# Side-chain swaps in a nanobody against an HPr family phosphocarrier protein

A leucine projects from a helix of the target, an HPr family phosphocarrier protein from an Elusimicrobiota bacterium, and the starting nanobody gathers around it. All structures and outcomes described here come from computation, and none is measured in the laboratory.

Target sequence: MIEEEFVVKNKLGLHFKSANELVNRISRFKSIVKVMKDDEIADGKSILDLLCLCVSQNDKIKVIVDGEDEQEVIKVIRDLIEHNFYDTPLDNQQK

Starting nanobody: QVQLVESGGGLVQAGGSLRLSCTASGYTGVFRSMAWYRQAPGKERELVAAINISGRAGYADSVKGRFTISRDNTKNTVSLQMDSLKPEDTAVYYCNAENRENWYEPLEDFWGQGTQVTVSS

A model of the two together, with the target as the first chain:
Amino acid sequence: MIEEEFVVKNKLGLHFKSANELVNRISRFKSIVKVMKDDEIADGKSILDLLCLCVSQNDKIKVIVDGEDEQEVIKVIRDLIEHNFYDTPLDNQQK
Amino acid sequence: QVQLVESGGGLVQAGGSLRLSCTASGYTGVFRSMAWYRQAPGKERELVAAINISGRAGYADSVKGRFTISRDNTKNTVSLQMDSLKPEDTAVYYCNAENRENWYEPLEDFWGQGTQVTVSS
């Protein structure tokens, strides 16, 4: 079981597009994935759960990964969060 | 056998309002999450709104401020209040519900058959 905290840096937070990217990247793995904010726990493989977690920019989340492929899954999640879920807002292009 | 049945669709003029309702039968628990999707002709199905078991809701940007999702866990009902309707909201609206028995079981999802919403100018 791996437990790791992250700060979400992308401007729109964990909205539909970023939640969809997360689910698409991790759904094939066997590990369970929990994403937690405040008192709410979301299934990391459910777009609906993630959207309802209402994660905004600069919010802290806790990610729990438990399974045989947990080391691979946490690396995928780190990569996603580090790259803002590969969600490229148009206004970032000109900085 | 779980069945989701939508109601409340119809024809309405732009600027008007409709309230969609979806009731589940054949399910004795409380769904973790419920949602409304829509599909316009020639377009892909898109998420409109979602609501979790504790009542926290998320919305697509195109409907935020105009639509309100709500649920009644005692009746396994989810509703969508649609205000300030636009012709672009014309679509078939589908009810969706998700559940999982425990964290080690597969996520199950259930779909209604859809209800037509037509917004005329």
């Amino acid at each position: 079981m791996i437990e790791e905290e992250f700060v979400v840096k992308n401007k729109l937070g964990l909205h539909f597009k970023s939640a969809n990217e997360l689910v698409n990247r991790i759904s094939r793995f066997k590990s369970i994935v929990k994403v937690m904010k405040d008192d709410e726990i979301a299934d990391g493989k459910s777009i609906l759960d993630l959207l309802c977690l209402c994660v905004s920019q600069n919010d802290k989340i806790k990610v729990i990964v438990d399974g045989e492929d947990e080391q691979e899954v946490i690396k995928v999640i780190r990569d996603l969060i580090e790259h803002n879920f590969y969600d490229t807002p148009l206004d970032n292009q000109q900085k | 056998q779980v069945q989701l049945v939508e109601s409340g669709g119809g024809l309405v003029q732009a600027g008007g309002s409709l309230r969609l309702s979806c009731t589940a039968s054949g399910y004795t628990g409380v769904f973790r999450s419920m949602a409304w999707y829509r599909q316009a002709p020639g377009k892909e199905r898109e998420l409109v709104a979602a609501i979790n078991i504790s009542g926290r809701a998320g919305y697509a940007d195109s409907v935020k401020g105009r639509f309100t999702i709500s649920r009644d866990n005692t009746k396994n009902t989810v509703s969508l209040q649609m205000d300030s309707l636009k012709p672009e909201d014309t679509a078939v609206y589908y009810c969706n519900a998700e559940n999982r028995e425990n964290w080690y079981e597969p996520l199950e999802d259930f779909w209604g058959q859809g209800t037509q919403v037509t917004v005329s100018s």

Residues are numbered sequentially along each chain, not by an antibody scheme. The leucine is target L48, initially surrounded by binder S33, A35, Y37, L47, A50 and E98. Every swap is in the binder, and each step starts from the best design so far.

## Step 1: S54R + E105S

S54R + E105S scores above the starting design, and both swaps are kept. In CDR2, S54 hydrogen-bonds to target E40, whereas the longer, positively charged arginine lies against E40 and forms salt bridges with both it and target D39. Position 105 in CDR3 has no lasting target contact before or after. Charge pairing is therefore the likelier source of the gain, although neither swap is tested alone.

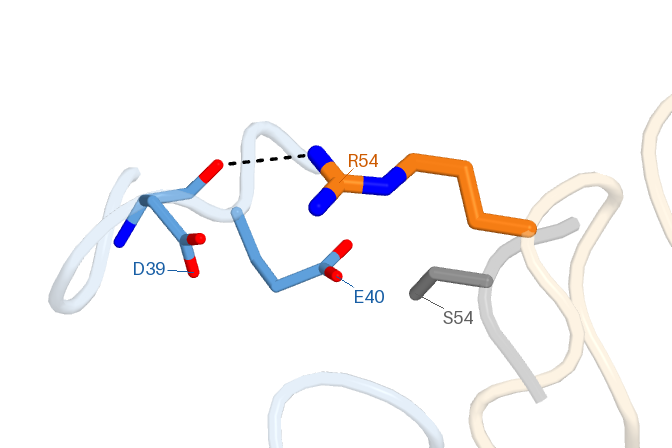
S54R beside target D39 and E40, with the old side chain in gray, the new one in orange and target residues in blue. Throughout, dashed lines are the polar contacts of just the one model drawn; the text counts only contacts that most of the models share.

## Step 2: R32G

R32G is expected to give a stronger binder than the best design so far and is carried forward. Glycine gives up this CDR1 position's salt bridge with target D49. Binder L47 also loses contact with target L48, and binder W103 with target I41. These losses do not explain the gain. One possibility is that the loop settles more easily without the long side chain.

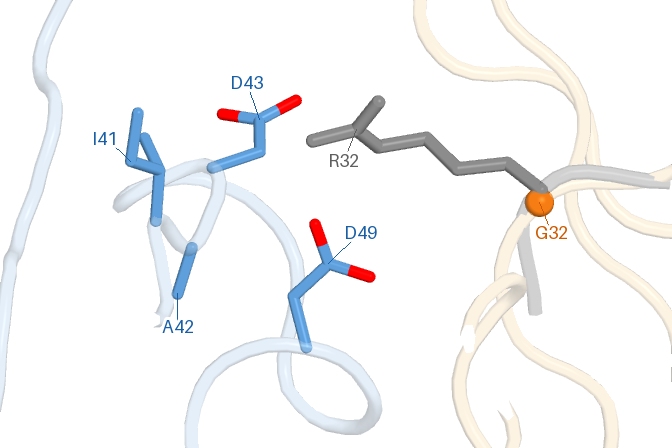
R32G with target I41, A42, D43 and D49.

## Step 3: S33Y + E98I

S33Y + E98I scores far below the best design so far and is dropped. Beforehand, S33 in CDR1 and E98 in CDR3 both rest against target L48, and they hydrogen-bond to target D49 and S46, respectively. The variant cannot be placed reliably on the target, so its contacts are unknown. A tyrosine ring may be too large for the space beside L48, but its effect cannot be separated from the isoleucine's.

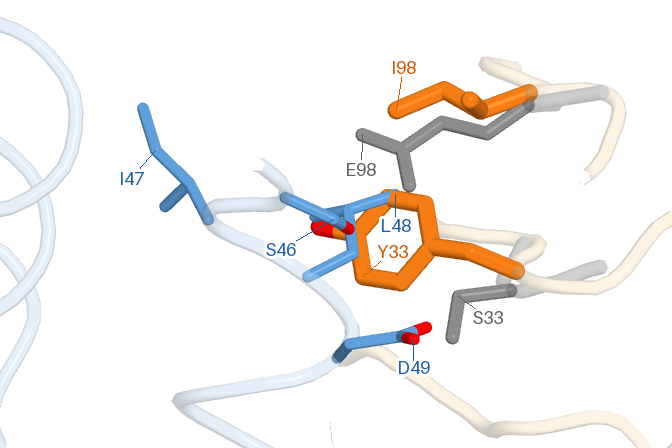
S33Y + E98I overlaid on the earlier design's pose, with target S46, I47, L48 and D49.

## Step 4: A35L + E98Q

With A35L + E98Q, the nanobody is expected to be a much weaker binder, and neither swap stays. The methyl group of A35 in CDR1 meets target L48 directly, as does binder E98. No dependable complex emerges for the variant. Since glutamine keeps roughly the shape of glutamate and can still hydrogen-bond, crowding by the new leucine is the more plausible cause.

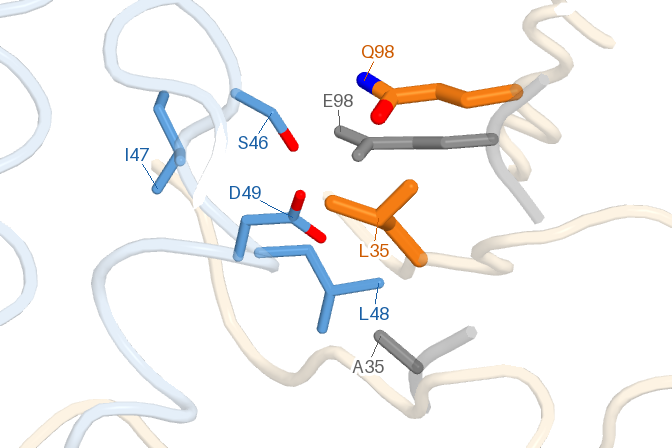
A35L + E98Q near target S46, I47, L48 and D49.

## Step 5: A50K

A50K scores far below the best design so far, so alanine remains. This CDR2 residue only grazes target L48 and C52, and with lysine the binding geometry becomes uncertain. A long, charged side chain probably finds neither room nor an acidic partner beside these nonpolar residues. A position with little contact can still be sensitive to what occupies it.

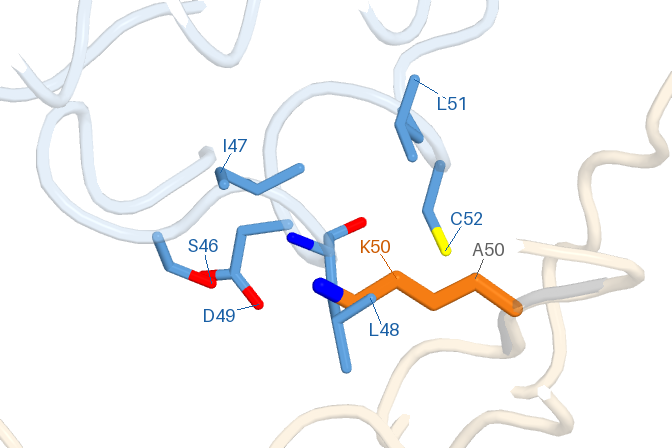
A50K superimposed on the earlier design's pose, with target residues including L48, L51 and C52.

## Step 6: S33D + R56I + E98G + L107F

A much weaker binder is expected from S33D + R56I + E98G + L107F, and the set is discarded. In the best design so far, R56 in CDR2 lies along target E40 and C52 and hydrogen-bonds to the backbone of target C52 and L53, while L107 in CDR3 touches target S46. The variant yields no trustworthy arrangement. Isoleucine cannot supply the arginine's side-chain hydrogen bonds, aspartate would bring negative charge toward target D49, and glycine removes a side chain from beside target L48. Any of the swaps could contribute.

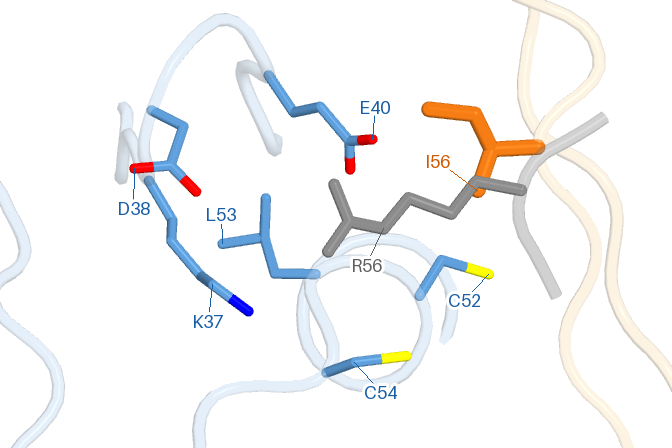
R56I with target residues including K37, E40, C52 and L53.

## Step 7: M34I + N52K

M34I + N52K scores far below the best design so far and is not retained. In CDR2, N52 hydrogen-bonds to target E40 and touches target C52. Lysine keeps the C52 contact but bonds to the backbone of target I41 instead. Position 34 in CDR1 only brushes target L48 in either form. The compact asparagine may fit here better than lysine, despite the acidic neighbor, though M34I could also disturb the nanobody's own core.

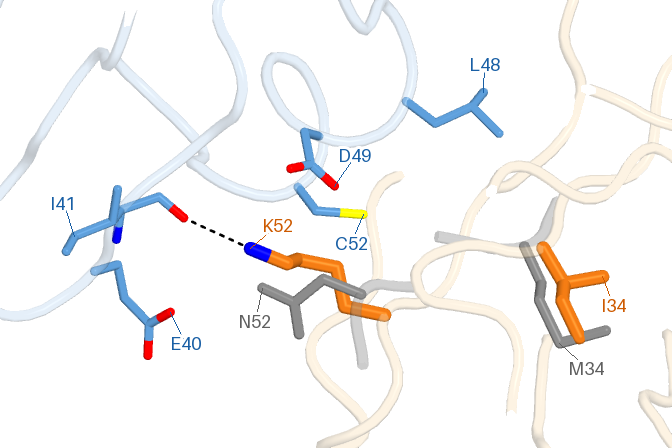
M34I + N52K with target E40, I41, L48, D49 and C52.

## Step 8: I51L + R56K

The CDR2 pair I51L + R56K is expected to make a weaker binder and is set aside. Position 51 stays at the fringe of target C52. Lysine at 56 preserves the contacts with target E40 and C52 and the hydrogen bond to the L53 backbone, but not the one to the C52 backbone. Hydrogen bonds from binder S33 to target D49 and from binder N52 to target E40 also disappear. Arginine's broad guanidinium group may organize this region in a way that positive charge alone does not.

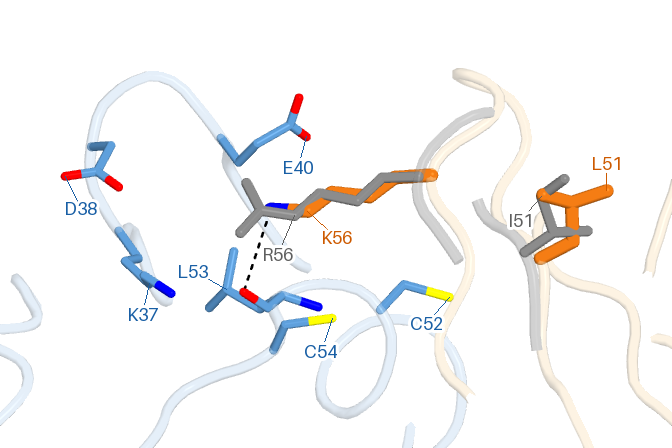
I51L + R56K near target K37, E40, C52 and L53.

## Step 9: R56N + G58F + E98L + L107Q

R56N + G58F + E98L + L107Q scores far below the best design so far, which stays unchanged. Binder N56 hydrogen-bonds to target E40 but no longer holds the backbone of target C52 and L53. F58 in CDR2 reaches target L51, binder L98 keeps contact with target L48, and binder Q107 leaves target S46. Elsewhere, framework L47 shifts from target F16 and L51 to L48, and binder R100 loses its salt bridge with target D43. The disruption is too widespread to assign to one swap.

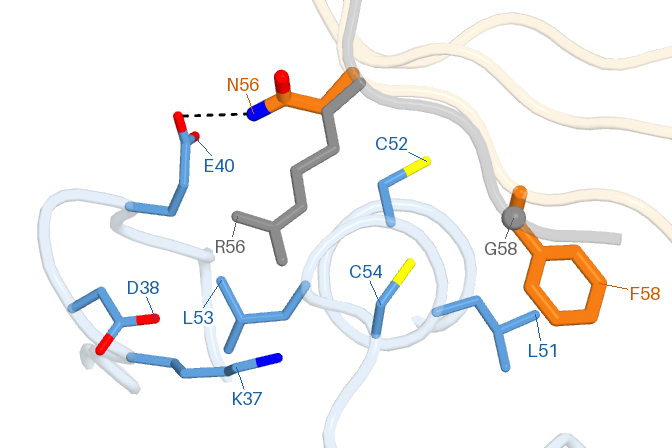
R56N + G58F with target residues including E40, L51, C52 and L53.

## Step 10: S33G + A35P + N52I + A57S

The variant carrying S33G + A35P + N52I + A57S is expected to be a far weaker binder and is dropped. Its position on the target is unresolved. The swaps remove the side chains that hydrogen-bond to target D49 and E40, and proline may distort the strand that presents binder position 35 to target L48. A57 in CDR2 has only a marginal contact with target C54 to lose.

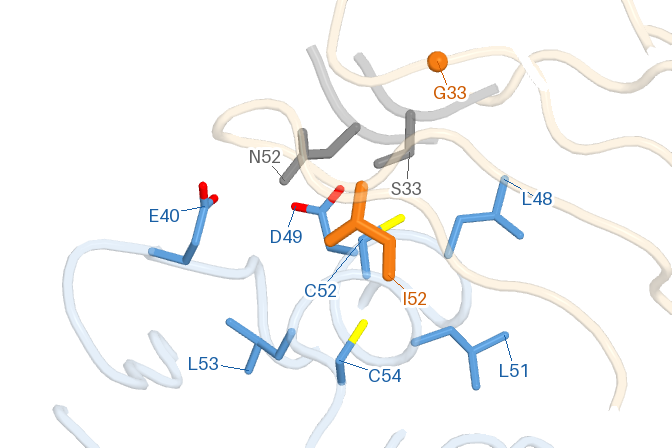
S33G + N52I laid over the earlier design's pose, with target residues including E40, L48, D49 and C52.

## Step 11: A57T

A57T scores below the best design so far and is not adopted at this step. Alanine skims target C54, while threonine skims both C52 and C54 without forming a firm interaction. The contacts offer no clear reason for the decline.

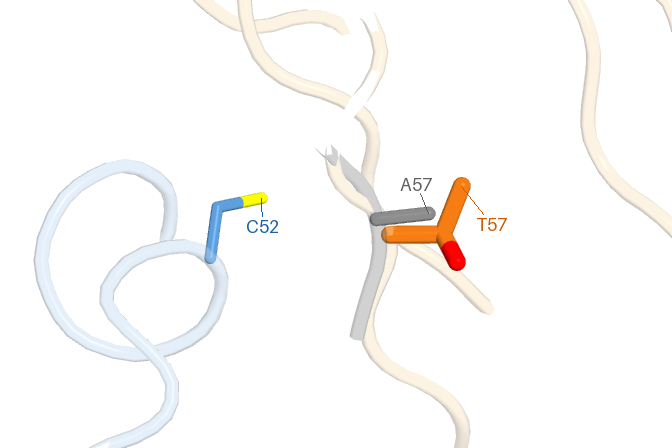
A57T beside target C52.

## Step 12: W103F + L107N

W103F + L107N is expected to yield a much weaker binder, so both CDR3 residues stay as they were. W103 spans target I32, K34 and D43, whereas the smaller phenylalanine reaches only D43. Asparagine at 107 trades contact with target S46 for a hydrogen bond to the backbone of target K45. Binder Y37 also loses target L48, and binder R100 loses its salt bridge with D43. The wide indole ring probably helps seat CDR3, although this pair does not isolate it.

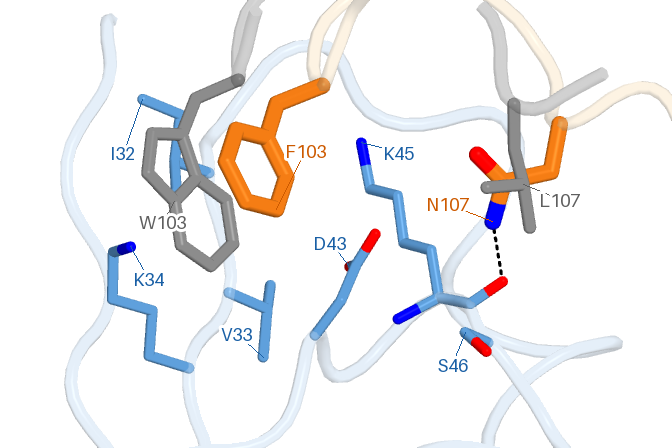
W103F + L107N with target I32, K34, D43, K45 and S46.

## Step 13: L107V

On its own, L107V scores below the best design so far, and leucine is retained. Leucine rests on target S46, but the shorter valine makes only glancing contact with target D43 and K45. Binder R100 now presses on D43 while also coming near the like charge of K45. Valine appears too small to fill the space at S46.

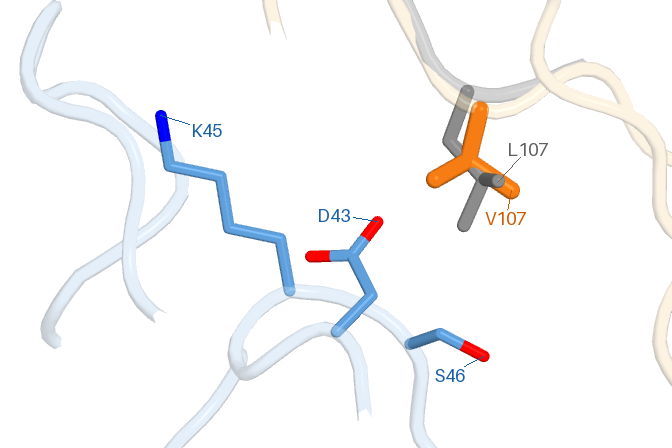
L107V near target D43, K45 and S46.

## Step 14: R100N + Y104F

A weaker binder is expected from R100N + Y104F, and the pair is discarded. In CDR3, the short, neutral asparagine loses the salt bridge with target D43 and finds no steady replacement. Phenylalanine at 104 touches target I32, as tyrosine does. The missing charge pair is thus the more likely explanation.

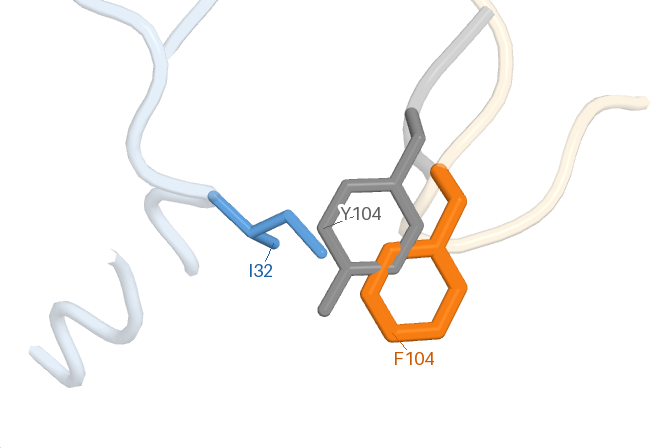
Y104F beside target I32.

## Step 15: G29I

G29I scores about level with the best design so far and is not carried forward. Neither residue at this CDR1 position engages the target consistently, which fits the neutral result of adding bulk here.

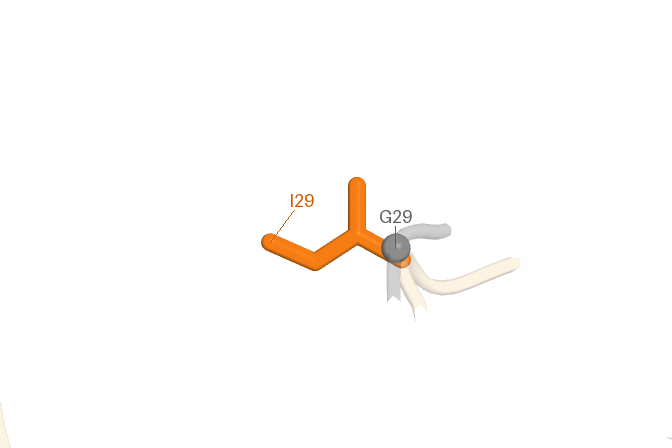
G29I, with no target residue near enough to be drawn.

## Step 16: Y104D + L107I

Y104D + L107I is expected to bind about as well as the best design so far, which remains in place. Aspartate still touches target I32, suggesting that position 104 does not require a ring. Isoleucine lies against target K45 and S46, and binder W103 gains contact with target I41 and A42. Unlike valine, isoleucine matches leucine's size and preserves the S46 contact, though the swaps could also be offsetting each other.

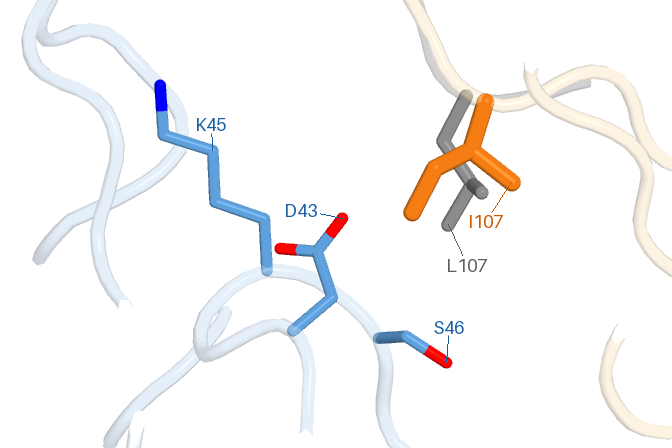
L107I with target D43, K45 and S46.

## Step 17: T28S + A57T + G58F + E98L

T28S + A57T + G58F + E98L scores above the best design so far, and the whole set is kept. Where binder G58 scarcely reaches the target, phenylalanine lies against target L51 and C52. Leucine at 98 gives up a hydrogen bond to target S46, but touches both S46 and L48 and removes a negative charge near target D49. Position 28 in CDR1 makes no steady contact, and position 57 remains peripheral. Framework Y37 and L47 lose contact with target L48 and L51, respectively.

Because A57T alone scores lower, added nonpolar contact and reduced repulsion at 58 and 98 are the likely benefits. Both swaps also occur in step 9, which suggests that the loss there involves the accompanying R56N or L107Q.

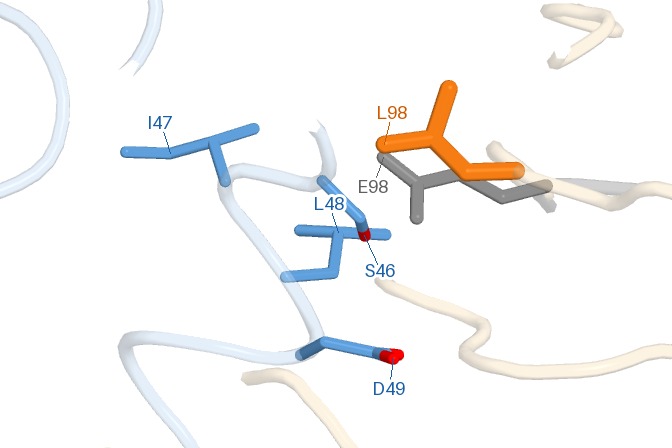
E98L among target S46, I47, L48 and D49.

## Step 18: F58L

F58L scores far below the best design so far, so phenylalanine stays. Leucine maintains contact with target L51 but not C52. Binder L47 also separates from target F16, and the salt bridges from binder R54 to target E40 and from binder R100 to target D43 are lost. The ring seems to provide a broad support that steadies distant parts of the interface.

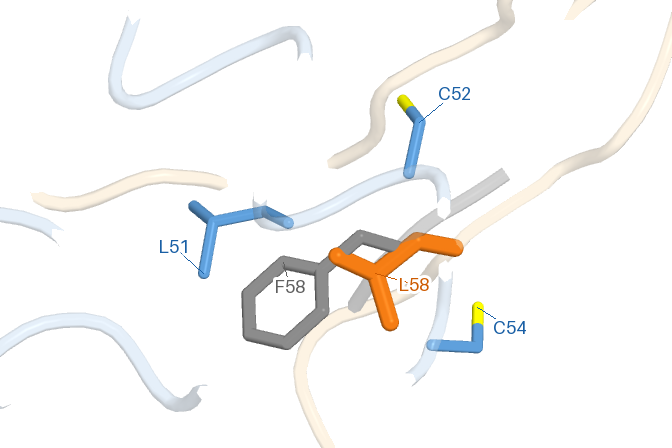
F58L beside target L51, C52 and C54.

## T28S + R32G + S54R + A57T + G58F + E98L + E105S

The best design overall comes from step 17 and includes the swaps from steps 1 and 2. It scores far above the starting nanobody, and its interface is predicted with confidence.

Final nanobody: QVQLVESGGGLVQAGGSLRLSCTASGYSGVFGSMAWYRQAPGKERELVAAINIRGRTFYADSVKGRFTISRDNTKNTVSLQMDSLKPEDTAVYYCNALNRENWYSPLEDFWGQGTQVTVSS

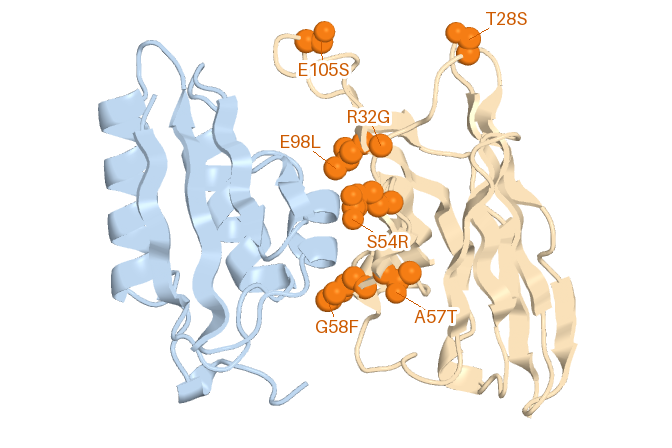
The whole final complex, with the target in pale blue, the binder in pale orange and side chains that differ from the start as orange spheres.

## What this target wants from a binder

Around target L48, L51 and C52, the predictions favor small binder residues at 33, 35 and 50, together with phenylalanine at 58 and leucine at 98. Framework L47 extends this largely nonpolar surface to target F16.

At the acidic patches, they favor arginine at binder 54 for target D39 and E40, and at binder 100 for target D43. Binder N52 hydrogen-bonds to E40, while binder R56 pairs with E40 and holds the backbone of target L53. Not every salt bridge helps, since glycine is preferred to arginine at binder 32. In CDR3, the favored residues are a broad tryptophan at 103 across target I32, K34 and D43, and a nonpolar side chain of leucine's size at 107 against target S46.

The predictions argue against bulk or charge at the small positions around target L48, and against shrinking binder residues 56, 58, 100, 103 or 107. Single swaps support these cautions at 50, 58 and 107, while the others are inferred from combined swaps.